# Redesigning a nanobody against D-ribose pyranase

The target was D-ribose pyranase from Bacillota: MSGRRPTLSEVLDLLGHGERVFIIHRLGPHECEAVVEGTIEEVKKTAAVEVCGDNIVERIAGELSDASDPWDDAVPILIITIGGKGANL

The starting nanobody, numbered sequentially along its chain, was: QVQLVESGGALVQPGGSLRLSCAASGFTSSNAITRWYRQAPGKEREWVAGIDGTRNFPSYEDSVEGRFTISRDDARNTVYLQMNSLKPEDTAVYYCTKFTFDLDTRRSRTYWGQGTQVTVSS

Predicted starting complex, target first:
Amino acid sequence: MSGRRPTLSEVLDLLGHGERVFIIHRLGPHECEAVVEGTIEEVKKTAAVEVCGDNIVERIAGELSDASDPWDDAVPILIITIGGKGANL
Amino acid sequence: QVQLVESGGALVQPGGSLRLSCAASGFTSSNAITRWYRQAPGKEREWVAGIDGTRNFPSYEDSVEGRFTISRDDARNTVYLQMNSLKPEDTAVYYCTKFTFDLDTRRSRTYWGQGTQVTVSS
């Protein structure tokens, strides 16, 4: 098995089309950038994912979406944290 | 106190144009994703367009791409949705949302505006 962390593109290819994801780019210890949110099908169409597809996935964690929205539509969402490209660890 | 206020919704004839605004107050984060959703009576909410917090990468649902343009003005803390070539099927309440993530708590947060009505009819 590979000992390296997967890229964003590799992770997204393993997830089902209906999975909801929130992609976060870690820029430093206390700084991040929100990249895109949506289903796998939606996010794969974005320029943001095309640009970040080679970034290394650092963390994946599940949480429920915020149920306080007007639709009261609490669904599981995966928080995917990406770092830089080609990490040397 | 965080608030999102949509404006610009109106009644317009088919083929017309509108510009929606989503003004944020109490927000200090430039790392939030802004999205427009819409919901017509009796239909599920659907995503329309989105823009990231810093990279200025727009994204669109297939049926609006080429007709709608999302943009942002960081100085005014406002996101715009320019809607051209409007069709009756674009009739809906349009909602502005912001998605944020806190690295320290590892929690996401969603903020919603009150909605603005767009009606396209002859």
């Amino acid at each position: 098995m590979s000992g390296r962390r997967p890229t964003l593109s590799e992770v997204l290819d393993l997830l089902g089309h209906g999975e909801r994801v929130f992609i976060i780019h870690r820029l430093g210890p206390h700084e991040c950038e929100a990249v895109v949110e949506g289903t796998i099908e939606e996010v794969k169409k974005t320029a943001a994912v095309e640009v970040c597809g080679d970034n290394i996935v650092e963390r994946i964690a599940g949480e429920l979406s915020d149920a306080s929205d007007p639709w009261d539509d609490a669904v599981p969402i995966l928080i995917i944290t990406i770092g830089g490209k080609g990490a040397n660890l | 106190q965080v608030q999102l206020v949509e404006s610009g919704g109106a009644l317009v004839q088919p083929g017309g144009s509108l510009r929606l605004s989503c003004a944020a107050s109490g927000f200090t984060s430039s790392n939030a994703i802004t999205r427009w959703y819409r919901q017509a009576p009796g239909k599920e909410r659907e995503w329309v367009a989105g823009i990231d917090g810093t990279r200025n990468f727009p994204s669109y649902e297939d049926s609006v791409e080429g007709r709608f343009t999302i943009s942002r003005d960081d100085a005014r803390n406002t996101v715009y949705l320019q809607m051209n070539s409007l069709k009756p099927e674009d009739t809906a309440v349009y909602y502005c949302t912001k998605f944020t993530f806190d690295l320290d708590t590892r929690r996401s947060r969603t903020y919603w505006g009150q909605g603005t009505q767009v009606t396209v009819s002859s």

All structures and binding effects described here were computed, not measured.

## Trial 1: Positions 52 and 109

The nanobody received serine in place of Asp52 in CDR2 and lysine in place of Arg109 in CDR3. Asp52 had sat near the target's similarly charged Glu33, while Arg109 grazed its Asp66.

The pair was predicted to be tolerated, with essentially no change, so the starting design was kept. Ser52 brushed the target's Ala34 and Val35, and Lys109 behaved like the arginine. Removing the apparent repulsion brought no net gain.

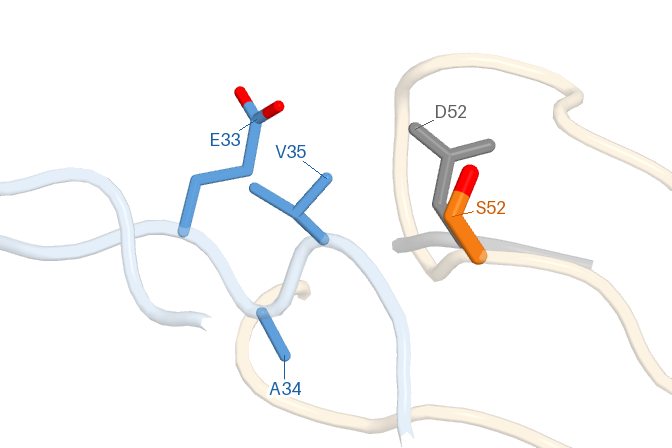
Serine (orange) in place of Asp52 (gray), with the target's Glu33, Ala34 and Val35 (blue). Each close-up shows one of several predicted models, with close polar atoms joined by dashes; the discussion ignores those that don't recur across predictions.

## Trial 2: Positions 31, 53 and 106

This trial put isoleucine in place of Asn31 in CDR1, aspartate in place of Gly53 in CDR2 and glutamate in place of Arg106 in CDR3. Asn31 had hydrogen-bonded to the target's Cys32 backbone, Gly53 had skimmed its Ala34, and Arg106 had rested against its positive Arg59.

Predicted to be advantageous, the combination became the best design so far. Ile31 nestled against the target's Phe22, Ile24 and Ala34, Glu106 formed a salt bridge with its Arg59, and Asp53 remained peripheral. Added hydrophobic contact and a switch from repulsion to attraction were plausible reasons, though neither was tested alone.

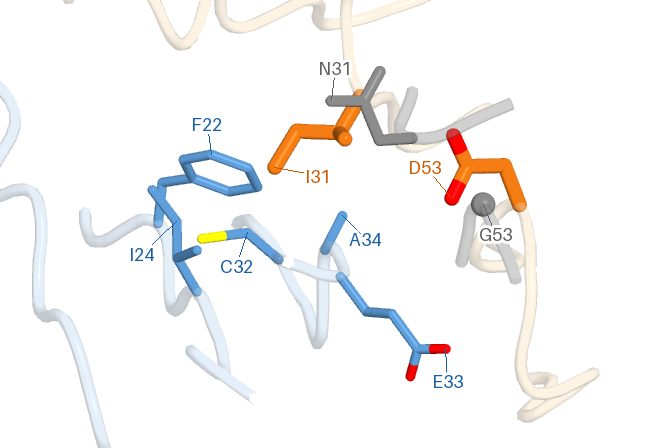
Isoleucine in place of Asn31 and aspartate in place of Gly53, with the old binder overlaid on the new pose, near the target's Phe22, Ile24, Cys32 and Ala34.

## Trial 3: Positions 106 and 111

Next came aspartate in place of Glu106 and leucine in place of Tyr111, both in CDR3. Glu106 had paired with the target's Arg59, and Tyr111 had just reached its Ser68.

These replacements were predicted to be damaging and were dropped. Asp106 kept the salt bridge, while Leu111 made no lasting contact. So small a difference in contacts did not explain the loss.

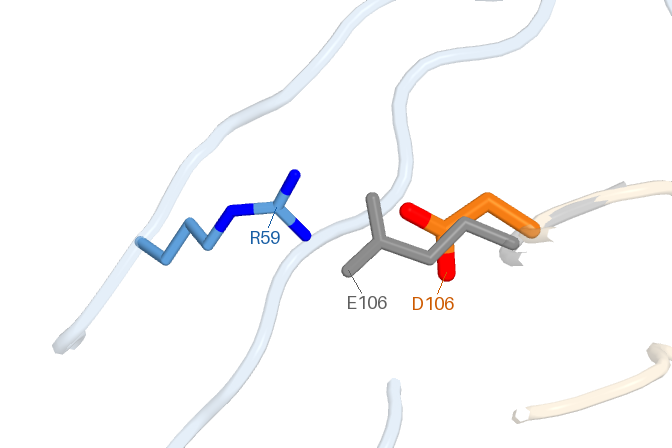
Aspartate in place of Glu106, beside the target's Arg59.

## Trial 4: Positions 52 and 109

Asparagine in place of Asp52 was combined with leucine in place of Arg109. In the best design so far, Asp52 brushed the target's Ala34 and Val35, and Arg109 leaned on its Asp66.

The predicted effect was damaging, and neither was kept. Yet Asn52 hydrogen-bonded to the target's Ala34 backbone, and Leu109 touched its Asp66 and Ala67. Losing a positive charge beside an acidic loop may have outweighed these additions.

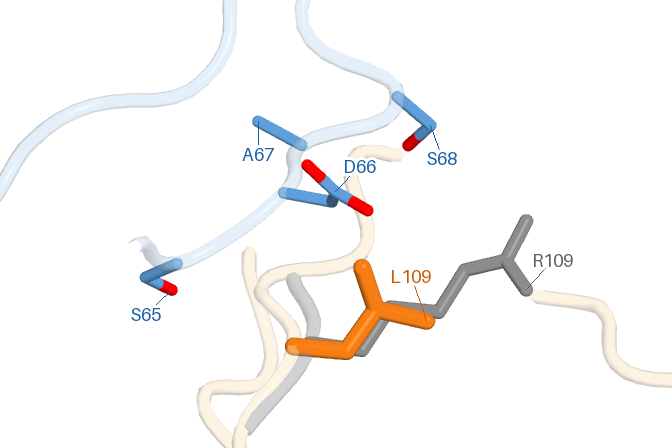
Leucine in place of Arg109, near the target's Asp66 and Ala67.

## Trial 5: Positions 33 and 99

The binder took arginine in place of Ile33 in CDR1 and asparagine in place of Phe99 in CDR3. Both old residues had lain on the target's strands, the first against Ala34, Val36 and Glu37, the second against Phe22, Glu37 and Ile77.

This was predicted to be severely damaging and was discarded. No reliable binding arrangement emerged. Putting polar groups at both positions may have disrupted a close hydrophobic fit.

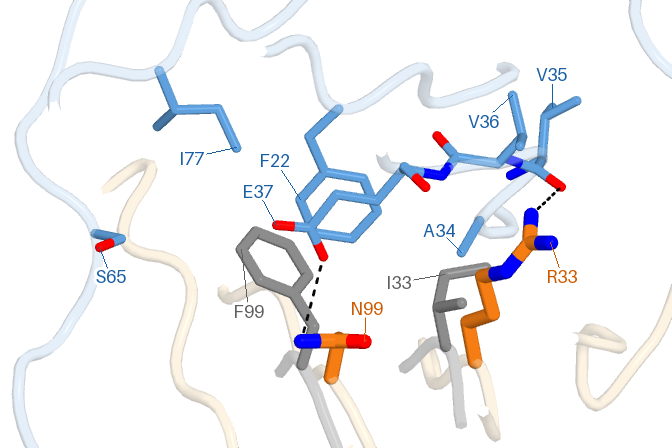
Arginine in place of Ile33 and asparagine in place of Phe99, with the target's Phe22, Val36, Glu37 and Ile77.

## Trial 6: Positions 31 and 55

Tyrosine in place of Ile31 came with asparagine in place of Arg55 in CDR2. Ile31 had touched the target's Phe22, Ile24 and Ala34. Arg55 had lain against the target's His25, hydrogen-bonding to it, and formed a salt bridge with nearby Glu33.

The pair was set aside, as it was predicted to be strongly damaging. The nanobody could not be placed with confidence. Tyrosine may have been too bulky, and the short, neutral asparagine could not reproduce a salt bridge.

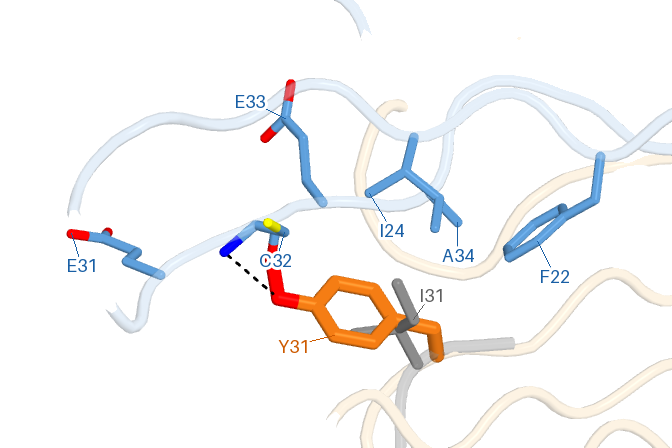
Tyrosine in place of Ile31, with the target's Phe22, Ile24 and Ala34.

## Trial 7: Positions 52 and 109

This variant carried glycine in place of Asp52, which had grazed the target's Ala34 and Val35, and methionine in place of Arg109, which had met its Asp66.

It was predicted to be damaging and went no further. Gly52 had no steady partner, while Met109 spread across the target's Asp66, Ala67 and Ser68. Broader contact perhaps failed to repay the lost charge, or glycine may have loosened CDR2.

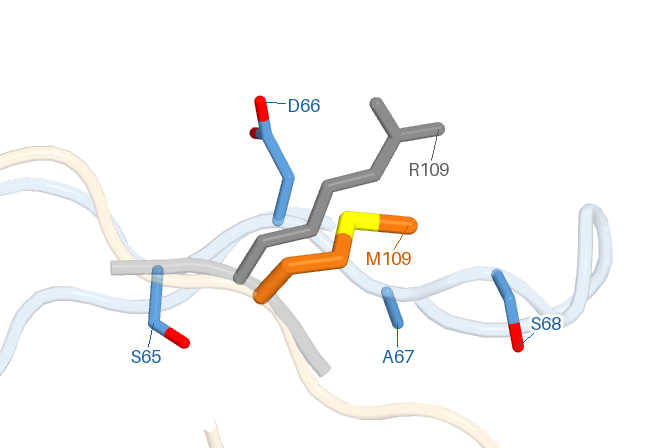
Methionine in place of Arg109, alongside the target's Asp66, Ala67 and Ser68.

## Trial 8: Positions 33 and 109

The replacements were aspartate in place of Ile33 and isoleucine in place of Arg109. Ile33 had covered the target's Ala34, Val36 and Glu37, and Arg109 had adjoined its Asp66.

Together they were predicted to be highly damaging and were rejected. The modelled complex was too uncertain to show contacts. Aspartate probably suited this spot poorly, since it would put a negative charge on a largely nonpolar strand beside the target's Glu37.

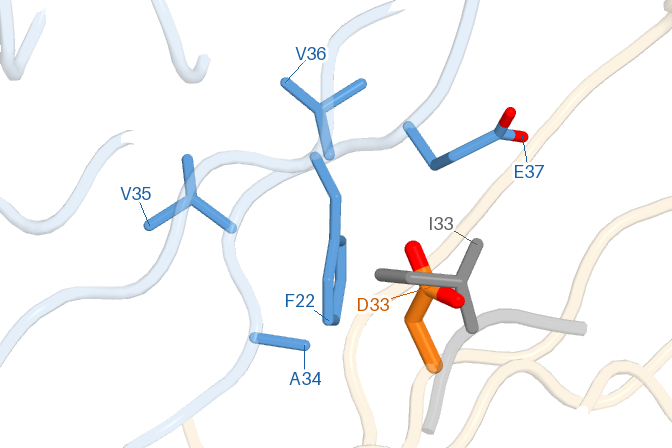
Aspartate in place of Ile33, facing the target's Ala34, Val36 and Glu37.

## Trial 9: Positions 52 and 99

Glycine in place of Asp52 returned, now with serine in place of Phe99. Asp52 had lightly touched the target's Ala34 and Val35, while Phe99 had pressed against its Phe22, Glu37 and Ile77.

The result was predicted to be damaging, so the trial 2 design stood. Gly52 again lacked a partner, and Ser99 only skimmed the target's Phe22 and Glu37. Serine was probably too short to fill the space left by the ring.

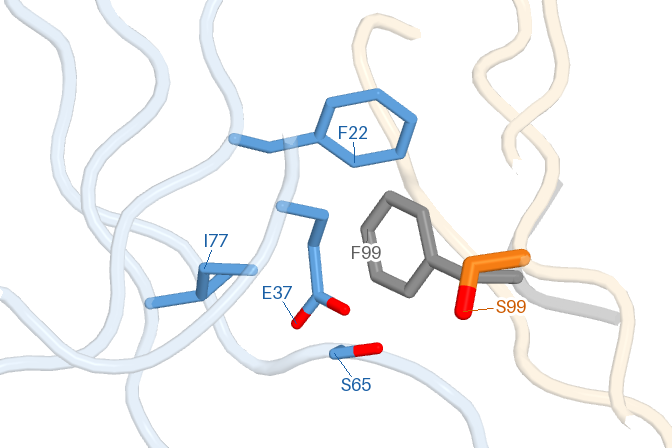
Serine in place of Phe99, with the target's Phe22, Glu37 and Ile77.

## Trial 10: Positions 35 and 101

This trial put serine in place of Arg35 in CDR1 and methionine in place of Phe101 in CDR3. Although close to the target's Arg20, Arg35 had formed salt bridges with its Glu37 and Glu42 and bonded to the Glu37 backbone. Phe101 had sat on the target's Phe22, Ile24 and Ile79.

Predicted to be damaging, the pair was not retained. No dependable pose was found. The lost salt bridges, the lost aromatic ring or both could have been responsible.

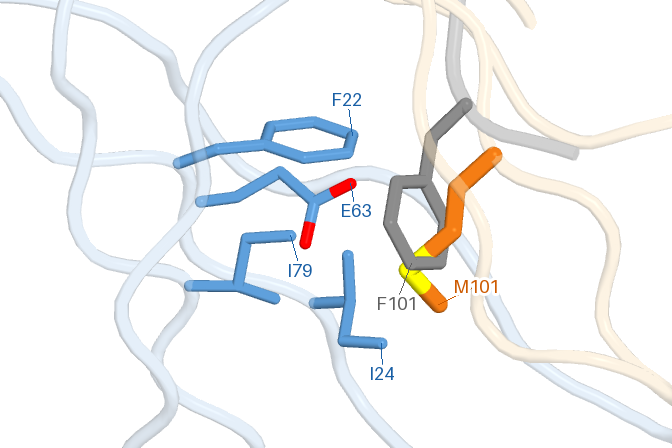
Methionine in place of Phe101, with the target's Phe22, Ile24 and Ile79.

## Trial 11: Positions 55 and 99

Glycine in place of Arg55 accompanied leucine in place of Phe99. The arginine had engaged the target's His25 and Glu33, and the phenylalanine its Phe22, Glu37 and Ile77.

The predicted effect was severely damaging, and the variant was dropped. Its position on the target was unresolved. Leucine preserved hydrophobic character whereas glycine removed a whole side chain, which made position 55 the likelier, though unproven, cause.

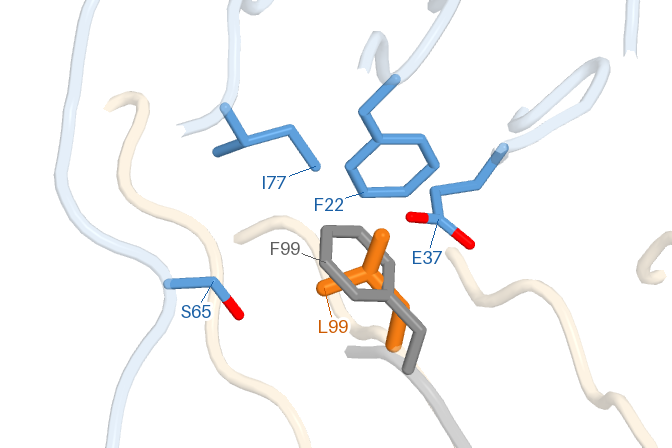
Leucine in place of Phe99, near the target's Phe22, Glu37 and Ile77.

## Trial 12: Positions 55 and 101

The nanobody received glutamine in place of Arg55, the partner of the target's His25 and Glu33, and isoleucine in place of Phe101, which had covered its Phe22, Ile24 and Ile79.

This combination was predicted to be strongly damaging and was left behind. Again, no trustworthy complex emerged. Glutamine offered hydrogen bonding without charge, and isoleucine hydrophobicity without a ring, so either may have been an inadequate substitute.

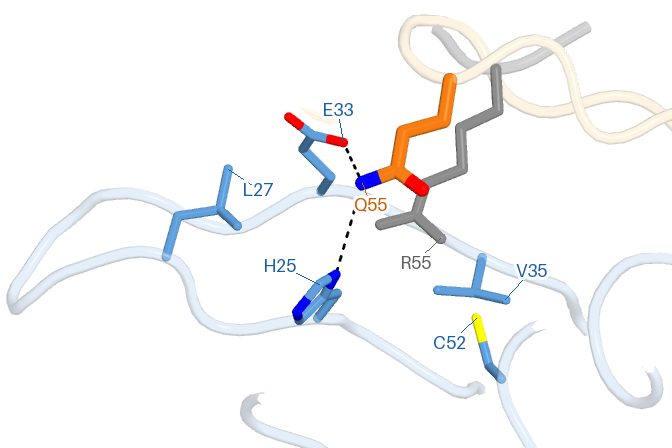
Glutamine in place of Arg55, near the target's His25 and Glu33.

## Trial 13: Positions 99 and 101

Lysine in place of Phe99 was paired with tyrosine in place of Phe101. Both old rings had touched the target's Phe22, the first also meeting its Glu37 and Ile77, the second its Ile24 and Ile79.

The pair was predicted to be highly advantageous and gave the new best design so far. Both positions kept their partners, while the binder's Ile31 traded the target's Phe22 and Ile24 for Cys32 and Glu33. The contacts did not explain so large a gain. Possibly lysine's long chain preserved packing while bringing positive charge near the target's Glu37, as tyrosine maintained the aromatic fit.

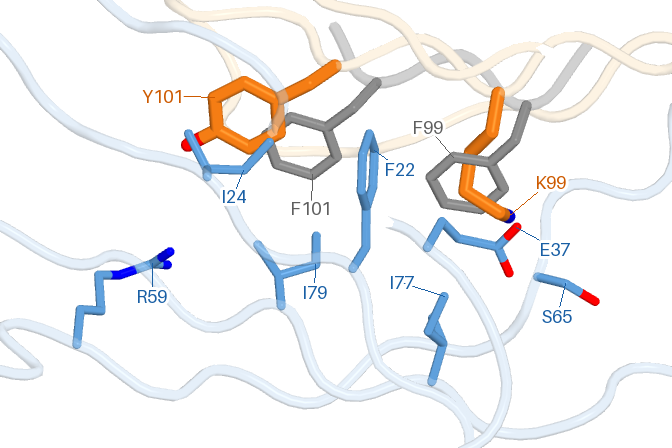
Lysine in place of Phe99 and tyrosine in place of Phe101, with the target's Phe22, Ile24, Glu37, Ile77 and Ile79.

## Trial 14: Positions 99 and 103

CDR3 next took arginine in place of Lys99 and aspartate in place of Leu103. Lys99 had lain along the target's Phe22, Glu37 and Ile77, and Leu103 against its His30 and Cys32.

These replacements were predicted to be advantageous and were carried forward. Arg99 kept the packing and formed a salt bridge with the target's Glu37, despite approaching its Arg20. Asp103 still touched the target's Cys32 and paired with its Arg26, which the binder's Glu106 released. Better charge pairing at either site may have produced the gain.

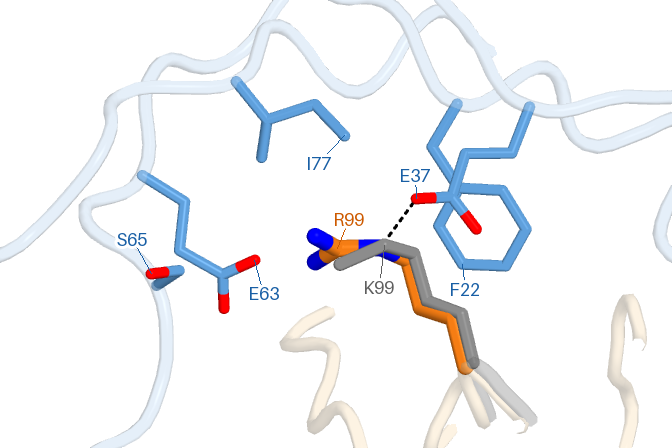
Arginine in place of Lys99, with the target's Phe22, Glu37 and Ile77.

## Trial 15: Positions 52 and 55

This variant had tyrosine in place of Asp52 and lysine in place of Arg55. Asp52 had scarcely reached the target's Ala34 and Val35, while Arg55 had held both its His25 and Glu33.

It was predicted to be severely damaging and was not adopted. Tyr52 contacted the target's Ala34, Val35 and Ala48, and Lys55 kept the salt bridge but lost the target's His25. The binder's Asp62 also lost a salt bridge to the target's Lys45. Lysine may have missed arginine's flat, hydrogen-bonding end group, or tyrosine may have crowded the interface.

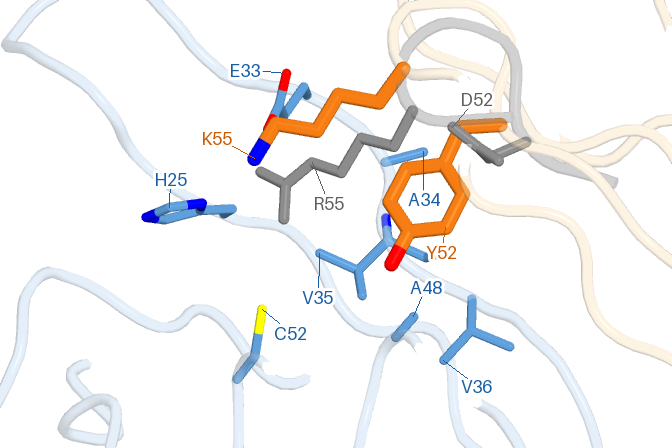
Lysine in place of Arg55 and tyrosine in place of Asp52, with the target's His25, Glu33, Val35 and Ala48.

## Trial 16: Positions 33, 54 and 106

Valine in place of Ile33 came with tyrosine in place of Thr54 in CDR2 and glutamine in place of Glu106. Ile33 had spanned the target's Phe22 and Ala34 through Glu37, Thr54 had touched its Glu33, and Glu106 had paired with its Arg59.

The set was predicted to be damaging and was discarded. Val33 reached only the target's Phe22 and Val36, and Gln106 lost the salt bridge. Tyr54 made broad contact, including hydrogen bonds to the target's His25 and Ala34 backbone, but the binder's Arg55 lost its hold on the target's His25 and Glu33. The new contacts apparently did not repay those surrendered.

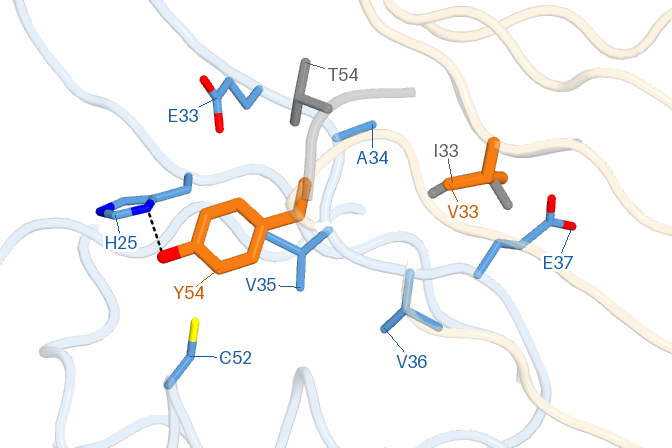
Valine in place of Ile33 and tyrosine in place of Thr54, with the target's His25 and Glu33 through Glu37.

## Trial 17: Positions 99 and 106

Phenylalanine in place of Arg99 and arginine in place of Glu106 restored two starting residues. Arg99 had formed a salt bridge with the target's Glu37, and Glu106 with its Arg59.

The reversal was predicted to be strongly damaging and was rejected. Phe99 still met the target's Phe22, Glu37 and Ile77, but both salt bridges vanished, and Arg106 again faced a like charge. This suggested that packing alone could not substitute for matched charges.

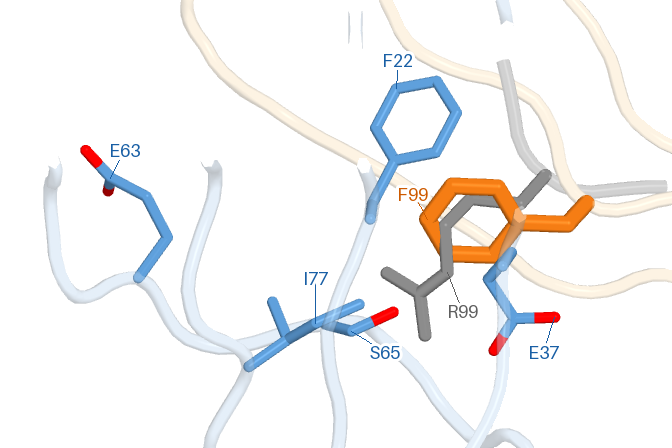
Phenylalanine in place of Arg99, with the target's Phe22, Glu37 and Ile77.

## What the predictions favored

The best design overall came from trial 14 and was predicted to be far better than the start: QVQLVESGGALVQPGGSLRLSCAASGFTSSIAITRWYRQAPGKEREWVAGIDDTRNFPSYEDSVEGRFTISRDDARNTVYLQMNSLKPEDTAVYYCTKRTYDDDTERSRTYWGQGTQVTVSS

It differed from the starting nanobody in carrying Ile31, Asp53, Arg99, Tyr101, Asp103 and Glu106.

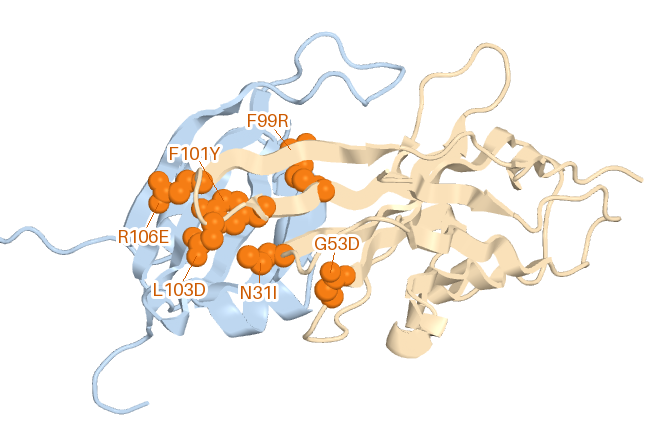
The final complex, with the target pale blue, the binder pale orange and the side chains that differ from the start as orange spheres.

Because replacements always came in groups, preferences at single positions remained inferences. The predictions favored a hydrophobic center, with isoleucines at binder positions 31 and 33 along the target's strand from Cys32 to Glu37, and an aromatic ring at 101 over its Phe22, Ile24 and Ile79. Position 99 did best with a long, positive side chain that could both fill space and complement the target's Glu37.

Around that center, they favored opposite charges: the binder's Arg35, Arg55, Asp103 and Glu106 facing the target's Glu42, Glu33, Arg26 and Arg59, respectively. Arg107 and Ser108 held the target's Glu63, and framework residues surrounded its Trp71, though none of these was varied.

The predictions disfavored designs that replaced Arg35 or Arg55, put a charged or smaller residue at 33, a short one at 99 or a hydrophobic one at 109, or removed the ring at 101. Extra contacts alone were a poor guide, and the favored designs combined close hydrophobic packing with complementary charge.